Side-chain swaps in a minibinder against alpha-tectorin

The target is the VWFD domain of human alpha-tectorin.

Target sequence: SYCLAAGGGVFRTFDGAFLRFPANCAFVLSTICQKLPDISFQLIINFDKWSAPNLTIISPVYFYINEEQILINDRNTVKVNGTQVNVPFITGLATKIYSSEGFLVIDTSPDIQIYYNGFNVIKISISERLQNKVCGLCGNFNGDLTDDYVTLRGKPVVSSVVLAQSWKTNGMQKRPLAPSCN

Starting binder sequence: GKKKRFLVVVDPDEDSDDPDINRVFIIDIDTGELYSVIAEGPLEKLEILKASTDDEEAIKNIKKVFKKIRKMAKKGKGFYNKVDNFAVFEIELN

Predicted structure:
Amino acid sequence: SYCLAAGGGVFRTFDGAFLRFPANCAFVLSTICQKLPDISFQLIINFDKWSAPNLTIISPVYFYINEEQILINDRNTVKVNGTQVNVPFITGLATKIYSSEGFLVIDTSPDIQIYYNGFNVIKISISERLQNKVCGLCGNFNGDLTDDYVTLRGKPVVSSVVLAQSWKTNGMQKRPLAPSCN
Amino acid sequence: GKKKRFLVVVDPDEDSDDPDINRVFIIDIDTGELYSVIAEGPLEKLEILKASTDDEEAIKNIKKVFKKIRKMAKKGKGFYNKVDNFAVFEIELN
């Protein structure tokens, strides 16, 4: 199963629900929300304007996996723990970063694969053992799309705009945000 | 052949007072190519008024996408959110 975020502000959750909102800053797409002993991750994506009024790009992409930070910036430069690397690359904790079929792939086998076209499409696939362990815009991955609209505080909502406000990141991670974050 | 896969979002056109006028975003999820289309009418009879491109191949794909939307809507397919007033369709073209 996979979650997808696309330019134009449309999102598909792991369970097949959809979100539609004006995406203009950084959001938590997916993260661990119930502790597991061997995996902790957070995928944060930023939306920025490109060259036309309704065109948005997804950049930067921030992926935190266990003790490693992977950043893909607006020039598709890949940094691992602050150090630029050349793709293909294998991190110290065995995360693989490579290009395949038009996507930059971040593979933390067996549990997480991220596919990013470098521009306006990002997909994240997670393993079945992460069911009910994750949260974010991608939802909880429990096979039930009716409960994918749940805020950071665990409150169900019916509006994707209200949901998105709850997953917006505004410096909680002490990371730069796009200048035009509303 | 290779199949084209689109994510399609339909919501009201912000620039129109007419509730029958919608904006349709069509996103190729493999390439990221995106088109904006102004459309009229209910989803089962949705008609193109203006597309953001004059590229002949793109227009051909947009027309095929619209045909699929109409068929899917007649069958009650697609994802609908009445609170935020949008619909989403996942569409493959041969």

Every structure and every effect on binding described here is a computational prediction, not a measurement.

The first trial makes Phe86Met in the starting binder, our initial baseline. Phe86, on the binder's sixth strand, lies against the target's Phe18, Leu19 and Arg20. The variant is predicted to bind far less strongly. Methionine only grazes Arg20 and the binder shifts, suggesting that a flexible chain cannot replace a broad, flat ring here.

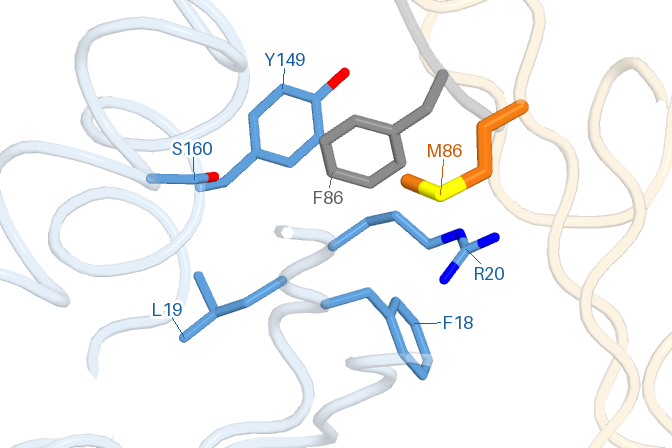
Phe86Met near target Phe18, Leu19 and Arg20, with the old side chain gray, the new one orange and target residues blue. Throughout, dashed lines are the polar contacts of just the one model drawn; only those that persist from model to model count as bonds in the text.

The second trial combines Arg5Lys, Phe25Leu, Val83Glu and Val88Ala. Arg5 sits near the like-charged target Lys123, Phe25 touches target Arg20 and Asn54, Val83 meets target Val158 and Ser159, and Val88 rests on target Phe18. Together, the swaps are predicted to make little difference to binding, and none is kept. Lys5 has no lasting partner, Leu25 moves to target Gly8, and Glu83 and Ala88 keep the old neighbors. Gains and losses could be cancelling.

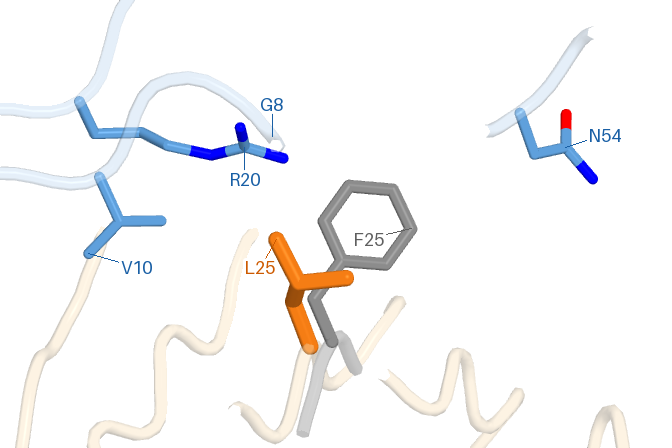
Phe25Leu near target Gly8, Val10, Arg20 and Asn54.

The third trial makes Val9Tyr, Gly32Leu, Leu34Asn and Asp84Thr. Val9 touches target Val10 and Arg20, the Gly32 backbone hydrogen-bonds to target Asn120, Leu34 covers target Gly7, and Asp84 hydrogen-bonds to target Ser159 and Ser160. Once these are made, the binder is expected to grip slightly more loosely than the baseline. In a shifted pose, Tyr9, Leu32 and Asn34 all find hydrogen bonds, but Thr84 loses the serines. That loss may offset the new contacts.

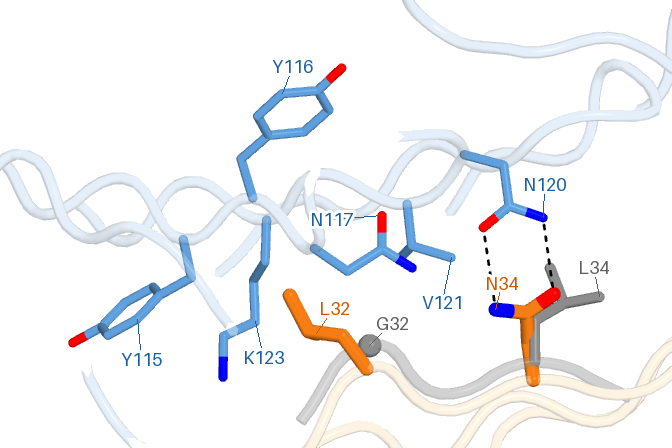
Gly32Leu and Leu34Asn near target Asn117, Asn120 and Val121, with the old binder laid onto the new pose.

The fourth trial, Phe25Trp, enlarges the second-strand ring that touches target Arg20 and Asn54. This variant is computed to bind less strongly. Tryptophan keeps Asn54 but loses Arg20, perhaps because the larger ring cannot settle alongside the arginine.

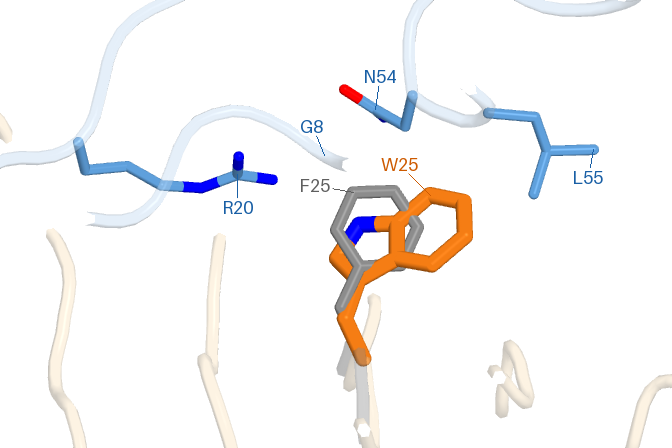
Phe25Trp near target Gly8, Arg20 and Asn54.

The fifth trial is Thr31Lys, at a loop position that only brushes target Asn117. The swap is predicted to make the design bind slightly better, and it joins the baseline. Lysine itself hardly reaches target Phe103, but the pose shifts: binder Phe25 meets target Val10, binder Arg23 meets target Asn54, and the backbone of binder Ile29 hydrogen-bonds to target Lys123. Any benefit seems indirect.

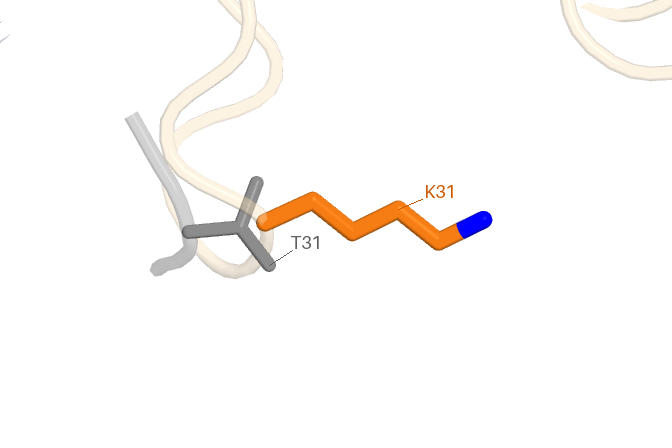
Thr31Lys, with the old binder laid onto the new pose.

The sixth trial, Leu7Ile, alters a first-strand residue resting on target Phe18. With this swap, the modelled grip is about as tight as the baseline's, so leucine stays. Isoleucine keeps Phe18 and adds target Arg12, while binder Glu90 loses its salt bridge to that arginine. Either hydrophobic shape appears acceptable.

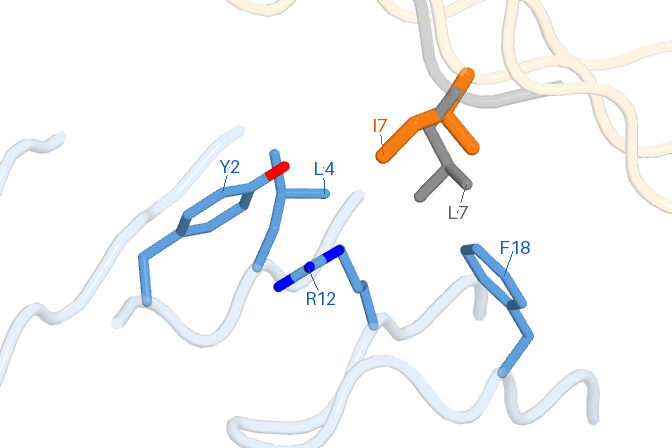
Leu7Ile near target Tyr2, Leu4, Arg12 and Phe18.

The seventh trial, Ile29Val, shortens the loop residue whose backbone bonds to target Lys123. The variant is expected to bind less strongly. Valine retains that bond and also touches target Tyr2, so the local contacts do not explain the decline.

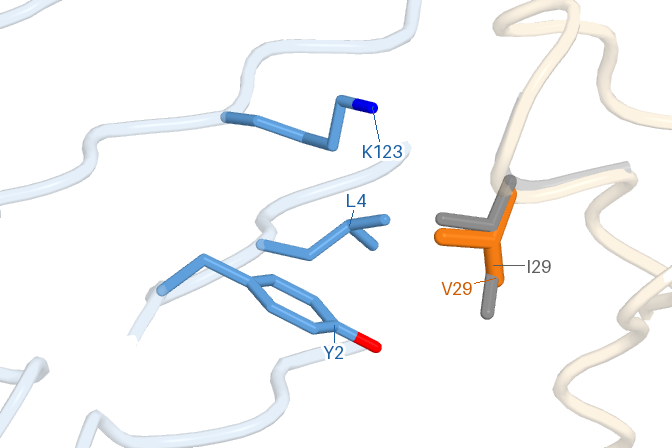
Ile29Val near target Tyr2, Leu4 and Lys123.

The eighth trial joins Phe25Leu, Val83Glu, Asn85Asp and Phe86Trp. Phe25 now touches target Gly8, Val10 and Arg20, Val83 meets target Val157 and Ser159, Asn85 has no regular partner, and Phe86 spans target Phe18 to Arg20. The prediction is that this set makes the design bind worse. Leu25 makes only glancing contact, neither new acid engages the target, and Trp86 loses target Leu19. Thinner packing is a plausible cause, though no single swap can be blamed.

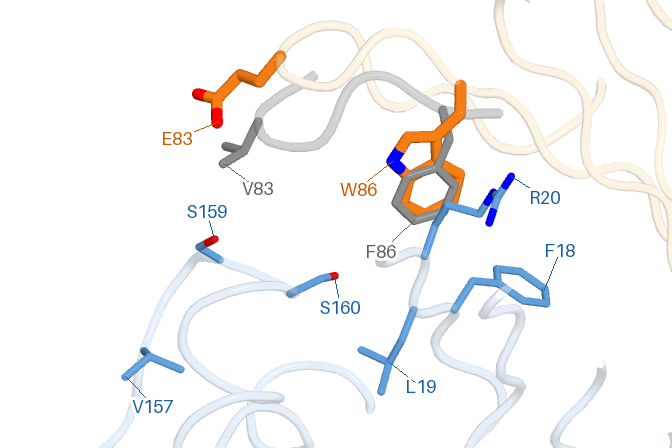
Phe86Trp and Val83Glu near target Phe18, Leu19, Arg20, Val157 and Ser159.

The ninth trial is Phe79Lys, on the fifth strand, where the ring lies against target Phe18 and Tyr149. Once it is made, the binder is expected to grip far more loosely than the baseline. Lysine touches and hydrogen-bonds to Tyr149 but leaves Phe18. New polar bonds apparently cannot repay the loss of a ring nestled among aromatic neighbors.

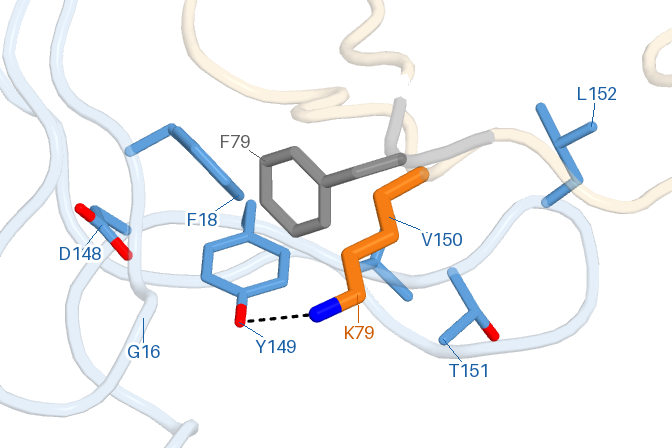
Phe79Lys near target Phe18, Tyr149, Val150 and Leu152.

The tenth trial, Asp11Tyr, replaces a first-strand acid that forms a salt bridge with target Arg20. The variant is predicted to bind slightly less strongly. Tyrosine lies against the arginine and hydrogen-bonds to it, while binder Glu14 takes up a salt bridge there. These substitutes may cushion the loss of the original charge pair.

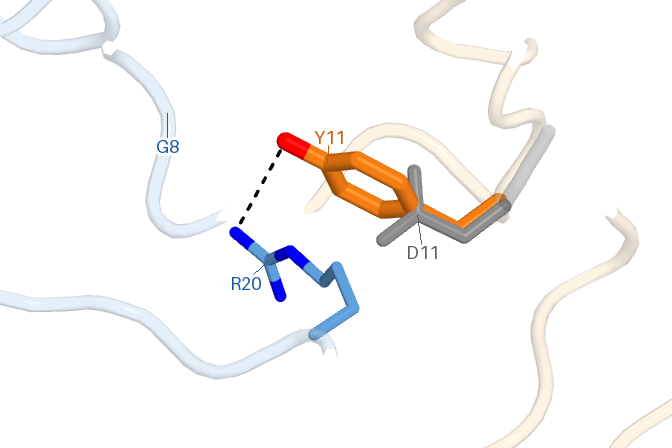
Asp11Tyr near target Gly8 and Arg20.

The eleventh trial, Val88Met, lengthens a sixth-strand side chain touching target Phe18. The swap is computed to make the design bind far worse. Methionine still meets Phe18, but binder Phe25 loses target Gly8 and Arg20, and binder Leu34 loses target Asn120. The longer chain may prop the surfaces apart, which would fit the tolerance of alanine in the second trial.

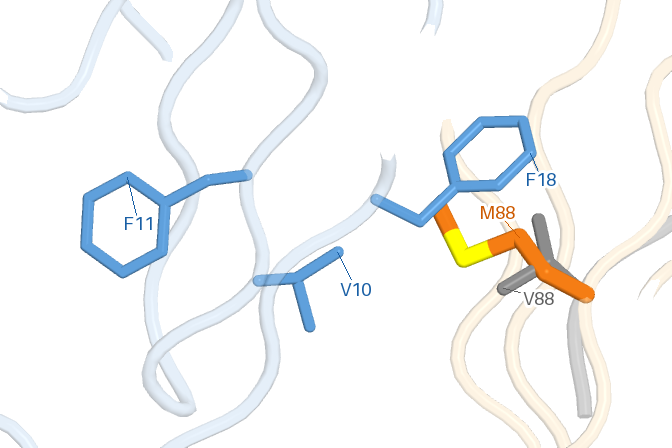
Val88Met near target Val10, Phe11 and Phe18.

The twelfth trial, Phe79Gly, removes the side chain that meets target Phe18 and Tyr149. With glycine in place, the predicted grip is looser than the baseline's. Position 79 loses steady contact, the pose shifts, and binder Val83 and Asp84 leave target Ser159. As with lysine, the missing ring is the likely cause.

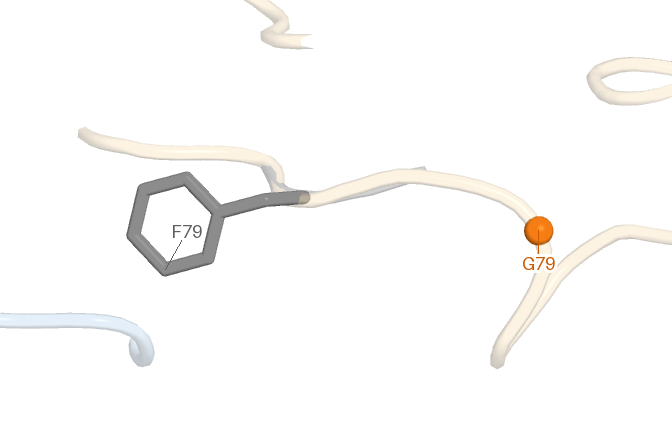
Phe79Gly, with the old binder laid onto the new pose.

The thirteenth trial combines Glu33Tyr, Phe79Val, Phe86Tyr and Glu90Ile. Glu33 skims target Val121. The other three all touch target Phe18, with Phe79 also on target Tyr149, Phe86 on target Leu19 and Arg20, and Glu90 paired with target Arg12. This variant is expected to bind far less strongly. Tyr33 remains marginal, Val79 trades its aromatic partners for target Asp148, Tyr86 bonds to the Phe18 backbone but packs only against Arg20, and Ile90 cannot form the salt bridge. Disturbing both phenylalanine sites may account for much of the drop, although the effects cannot be separated.

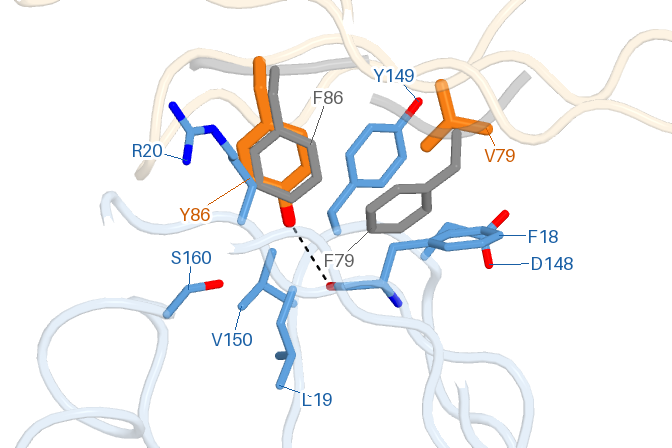
Phe86Tyr and Phe79Val near target Phe18, Arg20, Asp148 and Tyr149.

The fourteenth trial makes Arg5Glu, Ile27Val, Val88Gly and Glu90Ser. Arg5 now has no steady partner, Ile27 on the second strand touches target Leu4 and Ala6, and Val88 and Glu90 touch target Phe18, with Glu90 also paired to target Arg12. These swaps are predicted to make the design bind better, and all four enter the baseline. Glu5 lies against target Tyr2 and hydrogen-bonds to it, Val27 meets target Leu4 and Val121, Gly88 scarcely reaches Phe18, and Ser90 hydrogen-bonds to Arg12. Binder Leu7 and Ile29 also gain target Leu4. Smaller side chains may let the strands settle closer, but the credit belongs to the group.

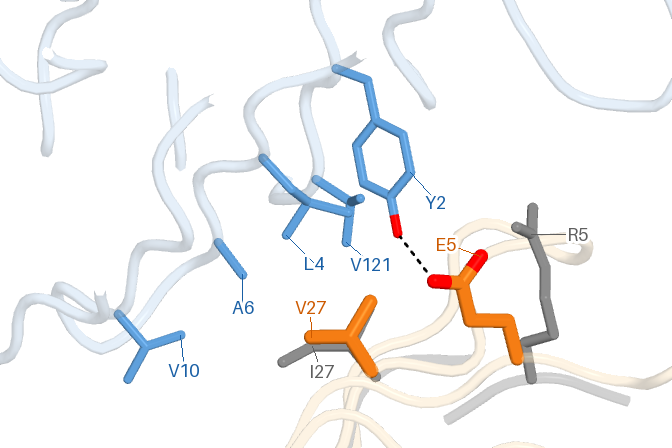
Ile27Val and Arg5Glu near target Tyr2, Leu4, Ala6 and Val121.

The fifteenth trial, Leu34Thr, changes a third-strand residue covering target Ala6, Gly7 and Asn120. Once it is made, the binder is expected to grip about as tightly as the baseline, which stays unchanged. Threonine hydrogen-bonds to Asn120, perhaps a fair exchange for the lost packing.

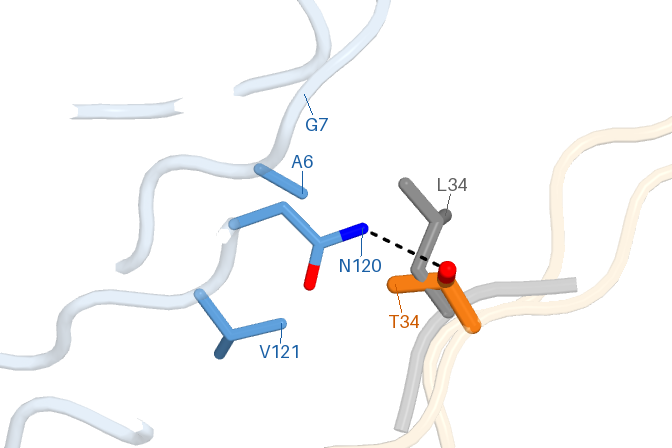
Leu34Thr near target Ala6, Gly7, Asn120 and Val121.

The sixteenth trial applies Ile29Val to the present baseline, where the isoleucine touches target Tyr2 and Leu4. The variant is predicted to bind slightly more strongly, and the swap is kept. Valine retains only Leu4, so the contacts offer no clear reason. The same swap is unfavorable in the seventh trial, which suggests that its effect depends on the changes adopted in between.

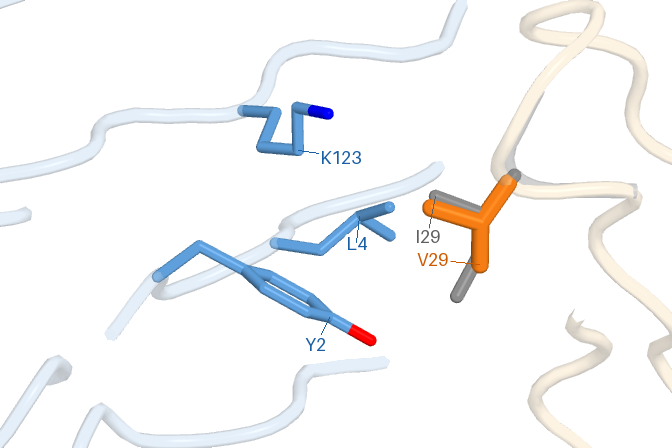
Ile29Val beside target Tyr2, Leu4 and Lys123.

The seventeenth trial, Phe86Glu, puts an acid in place of the ring lying on target Phe18, Leu19 and Arg20. The swap is computed to make the design bind worse. Glutamate hydrogen-bonds to the Arg20 backbone, forms no salt bridge with it, and gives up the ring's packing. Even beside an arginine, this site seems to value a flat, nonpolar surface above an opposite charge.

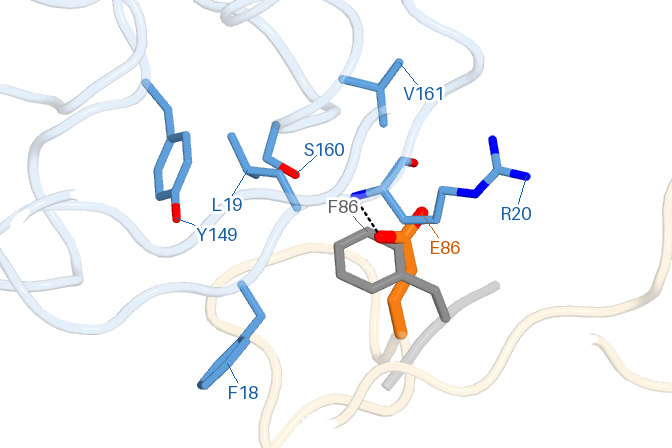
Phe86Glu near target Phe18, Leu19 and Arg20.

The best design overall comes from the sixteenth trial. It carries Arg5Glu, Ile27Val, Ile29Val, Thr31Lys, Val88Gly and Glu90Ser, and is predicted to bind far better than the start, with a confidently modelled interface.

Final binder sequence: GKKKEFLVVVDPDEDSDDPDINRVFIVDVDKGELYSVIAEGPLEKLEILKASTDDEEAIKNIKKVFKKIRKMAKKGKGFYNKVDNFAGFSIELN

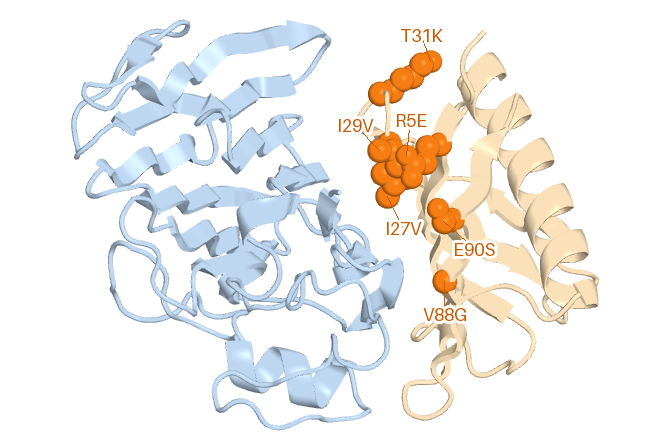
The final complex, with the target pale blue, the binder pale orange and the side chains that differ from the start shown as orange spheres.

The predictions favor a binder that surrounds the target's Phe18 to Arg20 stretch with nonpolar side chains. Phenylalanine is preferred at binder positions 79 and 86, where every variant with a replacement fares worse. Binder Leu7, Val9 and Phe25 extend this surface over target Leu4 and Val10, with isoleucine acceptable at 7 and tryptophan disfavored at 25. Around that core, the favored design pairs binder Asp11 with target Arg20, and hydrogen-bonds binder Glu5 to target Tyr2, binder Asn81 to target Tyr149, and binder Asp84 to target Ser159 and Ser160.

Elsewhere the predictions lean toward modest size: a small residue at binder position 88, valine at 27 and serine at 90, supported as a set along with Glu5, and valine at 29 only in that setting. Lysine at 31 is slightly favored, and position 34 accepts leucine or threonine. The changes to avoid are a long side chain at 88 and the trade of either key phenylalanine for a flexible, tiny or charged residue, even one that offers a new hydrogen bond.